# Reviewing a nanobody against ribosomal protein uL22

An aspartate in a target helix, ringed by hydroxyl groups from the starting nanobody, marked this site on large ribosomal subunit protein uL22 from Fokinia. Every complex described here was modelled, and every binding outcome was a prediction rather than a measurement.

Target sequence: MQNKIAVAKSAPIKTSAFKASLVLSLVRGLDVHAALLQLQFSRKKIAYDVHKLVRSAIANAEHNCNMDVDRLYISKILVNHAFYLKRFMPRAKGRANRIMKPFSRICLELSERQI

Starting nanobody: QVQLQESGGGLEQAGDSLRLSCAASGLPARRYSSGWFRQAPGKEREFVAYISASTGRTYYTNSVKGRFTISRDNAKNTVYLQMNSLKPEDTAVYYCARKRSGSYIIYEEYYDYWGQGTQVTVSS

In silico complex, binder last:
């Protein structure tokens, strides 16, 4: 029997995977209530995006999966590079003065704690 | 008919303690989780503390962690907020609220029932 898992995926966020990982380490494994509180008081810009993602995952868990929000915790977080600043050039790299700005996607999974 | 009644507010000095109570009637104690919110003059109402009916776990806004404790007595259908080491910034009207499990705890719009509020004033 597979336990229910609620998933939310972000749109690409302007951040490096490393910077995103630092904020995500603060919330990995936390109850969703504790995670939202932690993110609300973070000064990192990315914390706002992660806060929105956690809220989306909670809504999915509650509405679509009929899970008990009070038992939810962040069971899995994946951060993947999405792309660098979009340039549709045959040789997009190597131009003078061009800056490569990373974008990342974040995927959250919520699970219910067993009591 | 659901009624929530806060009590225990008052005027205190910084460093003192105060215990707020919130008695509920017409509401099953085990099906509704409890929260405390506060509203300082000229500010929006903000989350203070929450206790889950289903798990008994407690959560606090950062400014009160270690100083405030939320608890409940299901037999009396009453929720308490023990407020220690009071600071002038804790001055506000304190509201108790109840909600079903399964929604966000820090957002007031997800709470179904509210008390009238009790004033806590902390002087320096």
């Amino acid at each position: 029997m597979q336990n229910k898992i609620a998933v939310a995926k972000s749109a690409p966020i302007k951040t490096s995977a490393f910077k995103a990982s630092l904020v995500l380490s603060l919330v990995r494994g936390l109850d969703v209530h504790a995670a939202l509180l932690q993110l609300q008081f973070s000064r990192k810009k990315i914390a706002y995006d992660v806060h929105k993602l956690v809220r989306s995952a909670i809504a999915n868990a509650e509405h679509n999966c009929n899970m008990d929000v009070d038992r939810l915790y962040i069971s899995k977080i994946l951060v993947n590079h999405a792309f660098y600043l979009k340039r549709f050039m045959p040789r997009a790299k190597g131009r003078a003065n061009r800056i490569m700005k990373p974008f990342s996607r974040i995927c959250l999974e919520l699970s219910e704690r067993q009591i | 008919q659901v009624q929530l009644q806060e009590s225990g507010g008052g005027l205190e000095q910084a460093g003192d303690s105060l215990r707020l109570s919130c008695a509920a009637s017409g509401l099953p104690a085990r099906r509704y989780s409890s929260g405390w919110f506060r509203q300082a003059p000229g500010k929006e109402r903000e989350f203070v503390a929450y206790i889950s009916a289903s798990t008994g776990r407690t959560y606090y806004t950062n400014s009160v962690k270690g100083r405030f404790t939320i608890s409940r007595d299901n037999a009396k259908n009453t929720v308490y907020l023990q407020m220690n080491s009071l600071k002038p910034e804790d001055t506000a009207v304190y509201y108790c609220a109840r909600k079903r499990s399964g929604s966000y705890i820090i957002y007031e719009e997800y709470y179904d029932y509210w008390g009238q509020g009790t004033q806590v004033t902390v002087s320096s």

That aspartate was the target's Asp70. Numbering is sequential along each chain, not by an antibody scheme. All replacements were in the binder, and each mutant was compared with the baseline, the best design so far.

## 1. Position 101

Ser101 to Asp replaced a CDR3 hydrogen bond to the target's Asp68. The modelled interaction became much weaker, with no reliable pose. Facing carboxylates probably repelled each other.

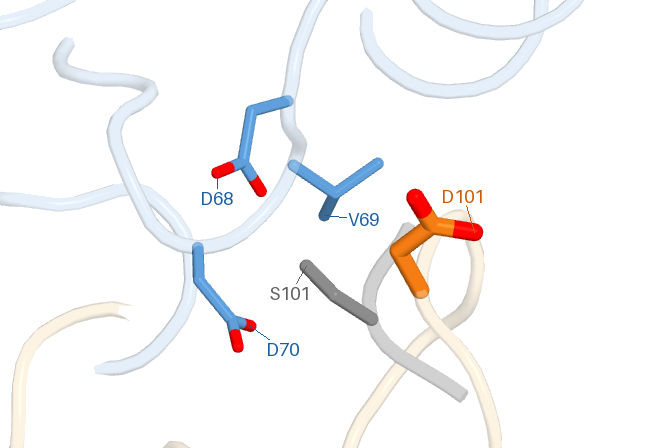
Ser101 to Asp near target Asp68, Val69 and Asp70, with the old side chain gray, the new one orange and target residues blue. The close-ups each come from a single predicted structure, whose polar contacts are dashed; only those that persist from model to model count as bonds in the text.

## 2. Positions 30, 106 and 107

This mutant combined Arg30 to Ser in CDR1 with Ile106 to Leu and Tyr107 to Gly in CDR3. Arg30 had no lasting contact, Ile106 touched target Leu37 and Gln40, and Tyr107 hydrogen-bonded to target His51 and lay against target Arg55.

The predicted effect was positive, and all three were kept. Ser30 and Gly107 held no contacts, but Leu106 also reached target Leu36. Binder Tyr104 gained packing against target Leu36 and His51 while losing its hydrogen bond to the Arg55 backbone. Closer hydrophobic packing may have helped, though no replacement was isolated.

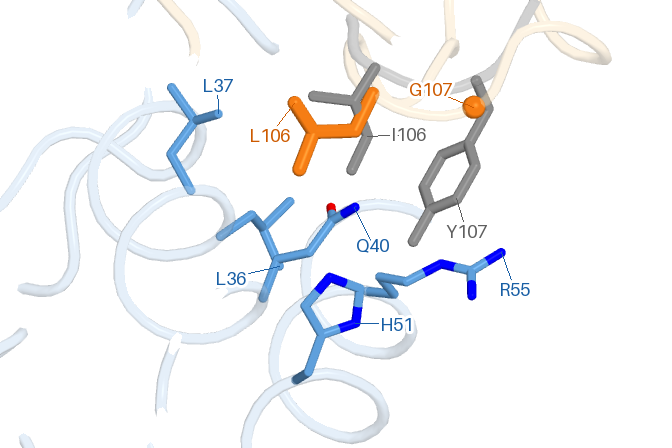
Ile106 to Leu and Tyr107 to Gly beside target Leu36, Leu37, Gln40, His51 and Arg55.

## 3. Position 53

Ala53 to Tyr enlarged a CDR2 residue that grazed target Asp70. The modelled interaction was essentially unchanged, and the baseline stayed. The ring added no real contact and probably pointed away.

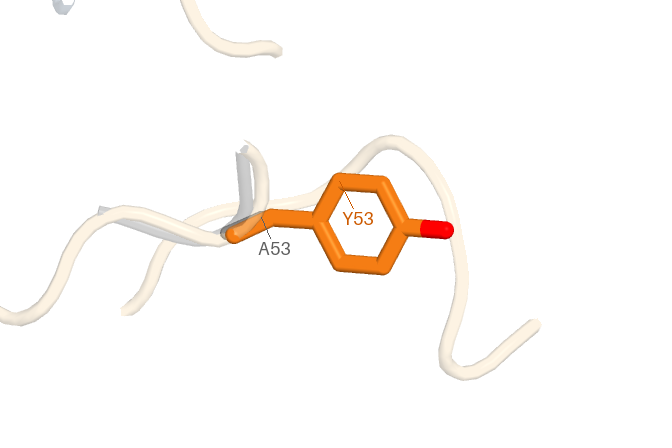
Ala53 to Tyr, with no target residue close enough to draw.

## 4. Positions 52, 57 and 104

Ser52 to His and Arg57 to Asn in CDR2 accompanied Tyr104 to Ala. On the target, Ser52 hydrogen-bonded to Asp70, Arg57 formed a salt bridge with Asp31, and Tyr104 touched Leu36, Gln40, His51 and Arg55. The predicted effect was strongly negative, and no dependable pose emerged. Losing the hydroxyl, charge or ring could each have been responsible.

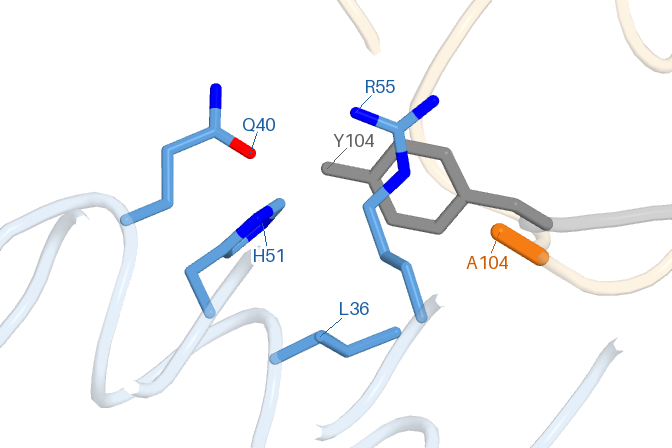
Tyr104 to Ala, laid onto the baseline pose, with target Leu36, Gln40, His51 and Arg55.

## 5. Positions 28, 30 and 57

Pro28 to Thr and Ser30 to Arg altered CDR1 residues without steady contacts, while Arg57 to Lys altered the partner of target Asp31. The predicted effect was neutral, and none was retained. Lysine preserved the salt bridge, suggesting that either cation could serve, although it lay near the target's like-charged Arg113. Binder Tyr59 and Leu106 lost packing against target Asp31 and Leu36, respectively.

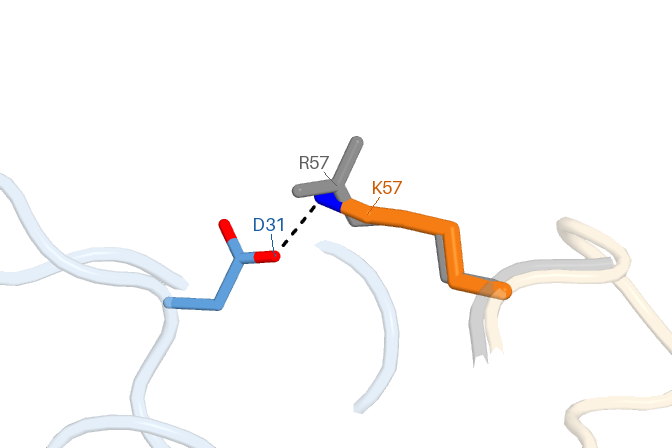
Arg57 to Lys beside target Asp31.

## 6. Positions 28 and 105

Pro28 to Asp was paired with Ile105 to Ala in CDR3. Only Ile105 had a steady contact, against target His33.

The modelled interaction grew stronger, making this the baseline. Asp28 stayed uninvolved, while Ala105 packed against His33 and hydrogen-bonded to it through the binder backbone. Binder Gly102 gained a backbone-to-backbone hydrogen bond with target Val69, and Tyr104 traded target His51 for His33 and Ile58. Binder Ser33 lost its hydrogen bond to target Asp70. The smaller side chain may have let CDR3 settle closer, but neither replacement was tested alone.

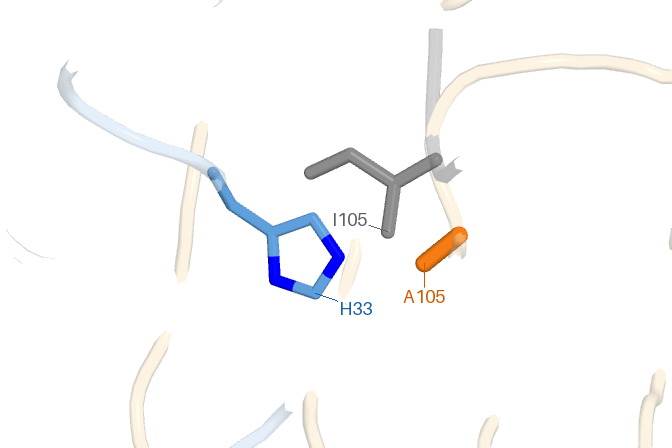
Ile105 to Ala beside target His33.

## 7. Positions 57 and 106

Arg57 to Tyr came with Leu106 to Ile. The arginine paired with target Asp31, and the leucine covered target His33, Leu36 and Leu37. A much weaker modelled interaction followed, without a credible pose. The lost charge seemed the likelier cause, since the starting design had accommodated Ile106.

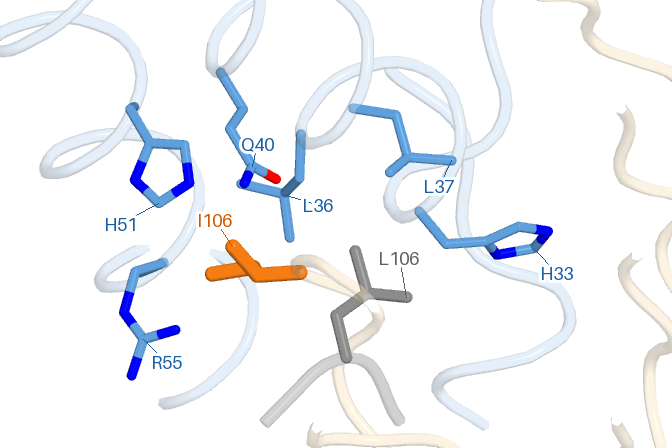
Leu106 to Ile among target His33, Leu36, Leu37, Gln40, His51 and Arg55.

## 8. Positions 50, 55 and 104

Tyr50 to Arg and Thr55 to Gln in CDR2 joined Tyr104 to Asn. On the target, Tyr50 hydrogen-bonded to Asp70, Thr55 touched Asp70 and Arg71, and Tyr104 lay against His33, Leu36, Arg55 and Ile58. The predicted effect was sharply negative, leaving the pose uncertain. Asparagine probably covered that largely nonpolar surface poorly, but the CDR2 replacements could also have contributed.

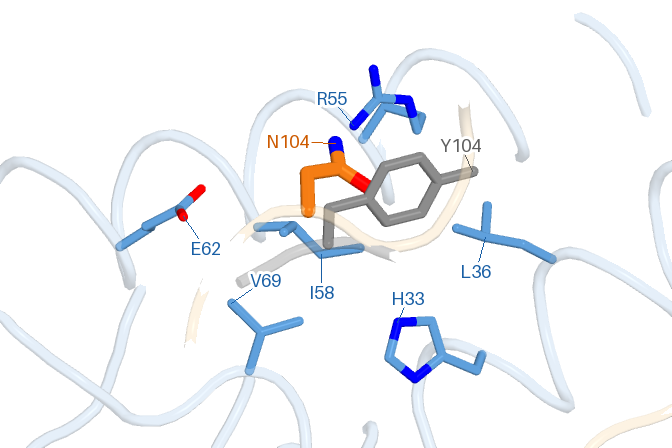
Tyr104 to Asn, laid onto the baseline pose, with target His33, Leu36, Arg55, Ile58, Glu62 and Val69.

## 9. Position 110

Tyr110 to Trp changed a CDR3 residue hydrogen-bonded to target Arg55. The modelled interaction weakened. Tryptophan made no lasting contact, and binder Tyr104, Ala105 and Leu106 all lost interactions with target His33. The tyrosine hydroxyl may have helped hold the loop in place.

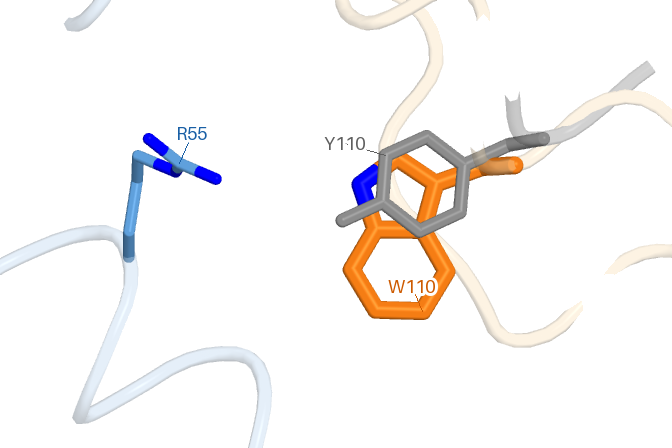
Tyr110 to Trp near target Arg55.

## 10. Positions 52, 59 and 104

Ser52 to Asp, Tyr59 to Phe and Tyr104 to Val were combined. Ser52 bonded to target Asp70 and Tyr104 covered the patch around target Leu36. Tyr59, in CDR2, hydrogen-bonded to target Asp31 and also packed against His33 and Ala34. The predicted effect was heavily negative, with no trustworthy pose. Charge repulsion, a missing hydroxyl and reduced packing were all plausible causes.

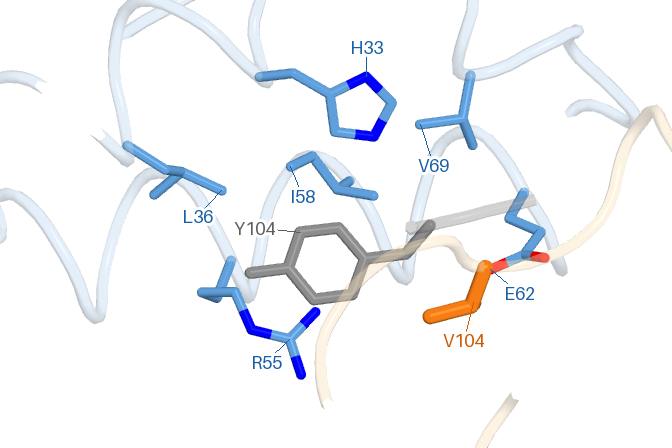
Tyr104 to Val, laid onto the baseline pose, with target His33, Leu36, Arg55, Ile58, Glu62 and Val69.

## 11. Positions 57 and 106

Arg57 to Tyr was paired with Leu106 to Val, changing the partners of target Asp31 and of target His33, Leu36 and Leu37. The modelled interaction got far weaker and the pose was unresolved. Valine's shorter reach could not be separated from the loss of the salt bridge.

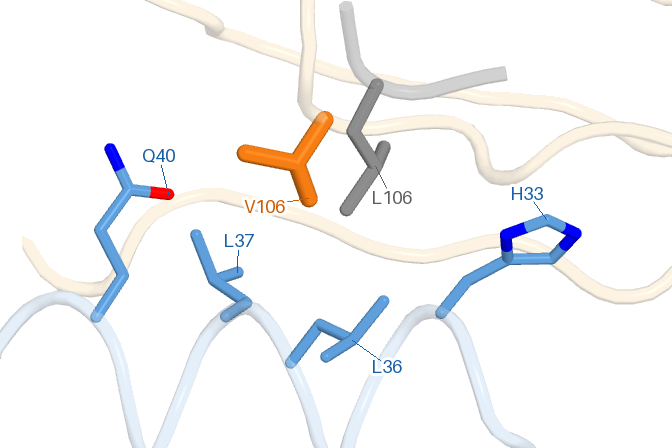
Leu106 to Val beside target His33, Leu36, Leu37 and Gln40.

## 12. Position 57

Arg57 to Tyr alone tested the salt bridge to target Asp31. Its predicted effect was strongly negative, again without a reliable pose. This replacement was enough to account for mutants 7 and 11. Together with the tolerated lysine, it suggested a need for positive charge here.

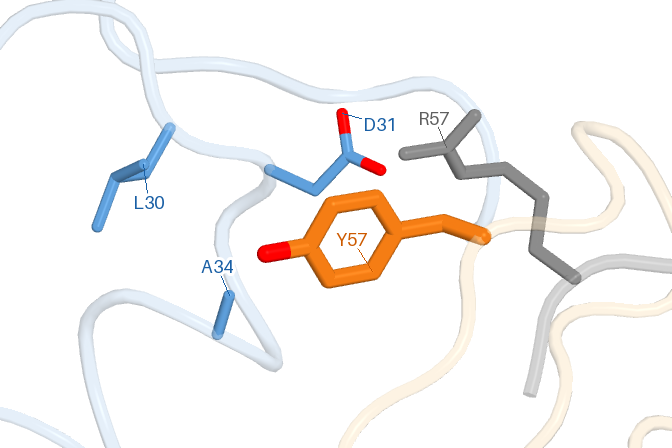
Arg57 to Tyr near target Leu30, Asp31 and Ala34.

## 13. Positions 59 and 102

Tyr59 to Val accompanied Gly102 to Asn. The tyrosine touched target Asp31, His33 and Ala34, and the glycine bonded to the backbone of target Val69. The modelled interaction weakened greatly, and no convincing pose remained. Removing the ring or crowding CDR3 could each have explained it.

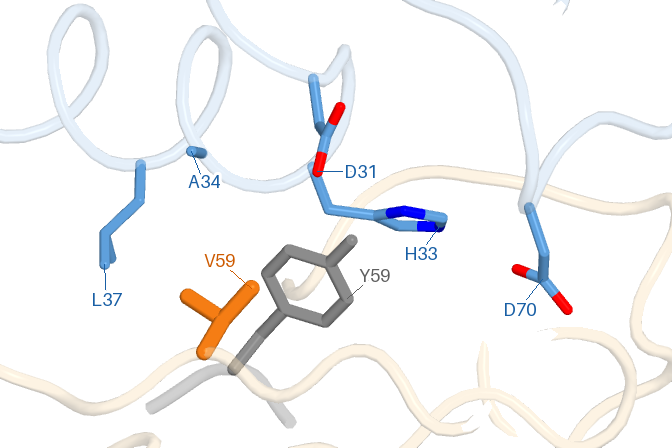
Tyr59 to Val with target Asp31, His33, Ala34, Leu37 and Asp70.

## 14. Position 102

Gly102 to Ser added a side chain where CDR3 met the backbone of target Val69. The predicted effect was negative. Serine lost that hydrogen bond and only brushed target Glu62, Met67, Asp68 and Val69. Binder Ser33 regained target Asp70 and binder Tyr50 reached target His33, but binder residues 104 to 106 lost interactions with that histidine. The close approach probably depended on glycine's small size or flexibility.

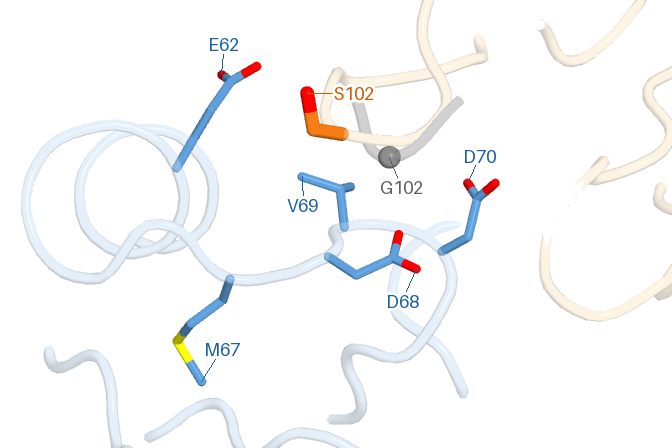
Gly102 to Ser with target Glu62, Met67, Asp68, Val69 and Asp70.

## 15. Position 50

Tyr50 to Gln replaced a ring that packed against and hydrogen-bonded to target Asp70. The modelled interaction became far weaker, lacking any dependable pose. Glutamine can also donate hydrogen bonds, so tyrosine's reach and rigid shape probably mattered.

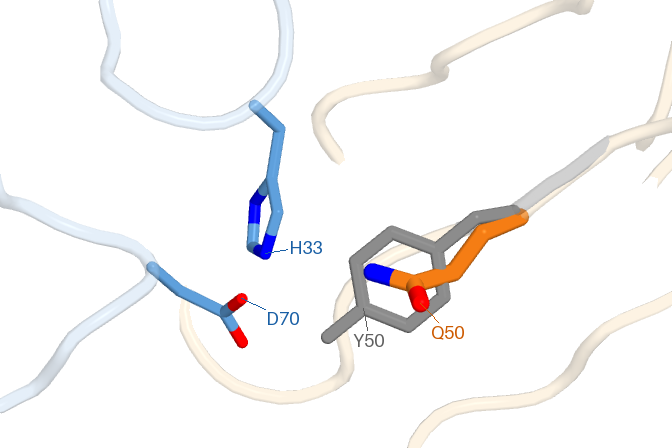
Tyr50 to Gln, laid onto the baseline pose, with target His33 and Asp70.

## 16. Position 103

Ser103 to Arg changed a CDR3 residue that skimmed target His33, Glu62, Val69 and Asp70. The modelled interaction strengthened, and the replacement was carried forward. Arginine's contacts remained just as light, but the backbone of binder Gly102 gained a hydrogen bond to target Asp70. Attraction to the acidic surroundings may have helped, although no salt bridge appeared.

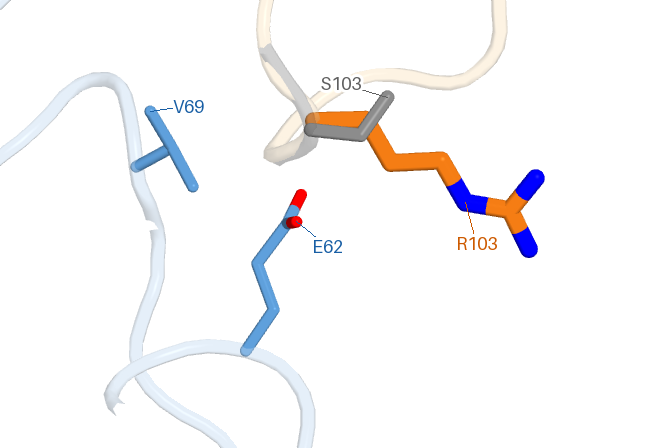
Ser103 to Arg near target Glu62 and Val69.

## 17. Position 55

Thr55 to Pro altered a CDR2 residue resting against target Asp70 and Arg71. The predicted effect was severely negative, and the pose could not be trusted. Proline may have distorted the turn presenting CDR2 to Asp70.

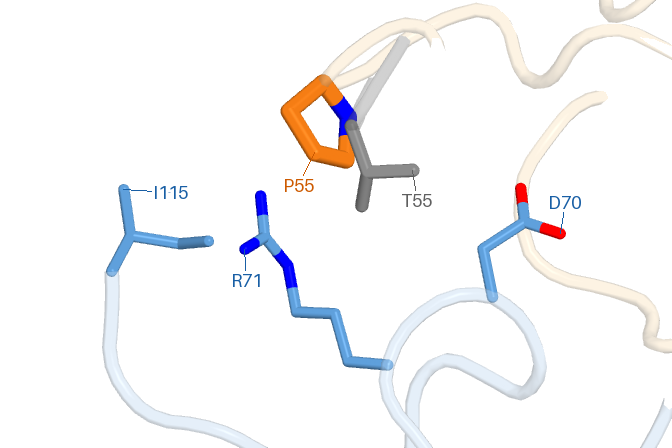
Thr55 to Pro, laid onto the baseline pose, with target Asp70, Arg71 and Ile115.

## The best design and what the target favored

Mutant 16 was the best overall, with a confidently modelled interface and a much stronger predicted interaction than the start. It carried Pro28 to Asp, Arg30 to Ser, Ser103 to Arg, Ile105 to Ala, Ile106 to Leu and Tyr107 to Gly.

Final nanobody: QVQLQESGGGLEQAGDSLRLSCAASGLDASRYSSGWFRQAPGKEREFVAYISASTGRTYYTNSVKGRFTISRDNAKNTVYLQMNSLKPEDTAVYYCARKRSGRYALGEEYYDYWGQGTQVTVSS

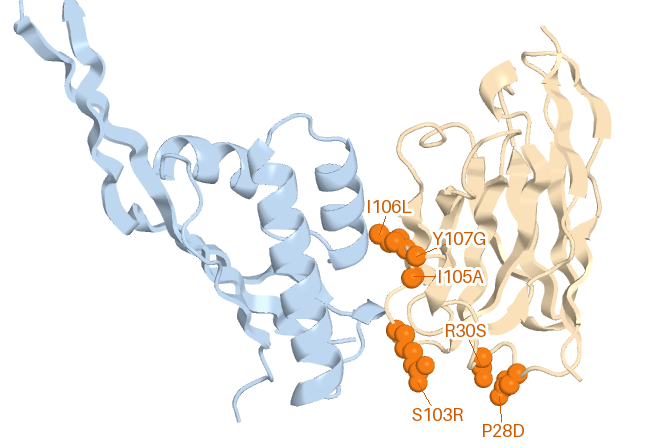
The final complex, with the target pale blue, the binder pale orange and side chains differing from the start as orange spheres.

The predictions favored meeting the target's acids with hydrogen-bond donors and positive charge. Binder Tyr50 and Ser52 bonded to target Asp70, with Thr55 alongside. Target Asp31 suited Arg or Lys at binder position 57, next to Tyr59.

In CDR3, they favored Gly102 against the backbone of target Val69, Arg103 near the acidic patch, and Tyr110 bonded to target Arg55. Binder Tyr104, a small Ala105 and Leu106 covered the surface around target His33 and Leu36, while framework Phe47 and Asn62 touched target Leu37 and Phe41. The evidence for binder positions 52, 59 and 104 to 106 came only from contacts and combined replacements.

The predictions argued against placing an acid beside target Asp68, removing the charge at binder position 57, losing the tyrosine at 50 or 110, adding a side chain at 102, and putting proline at 55.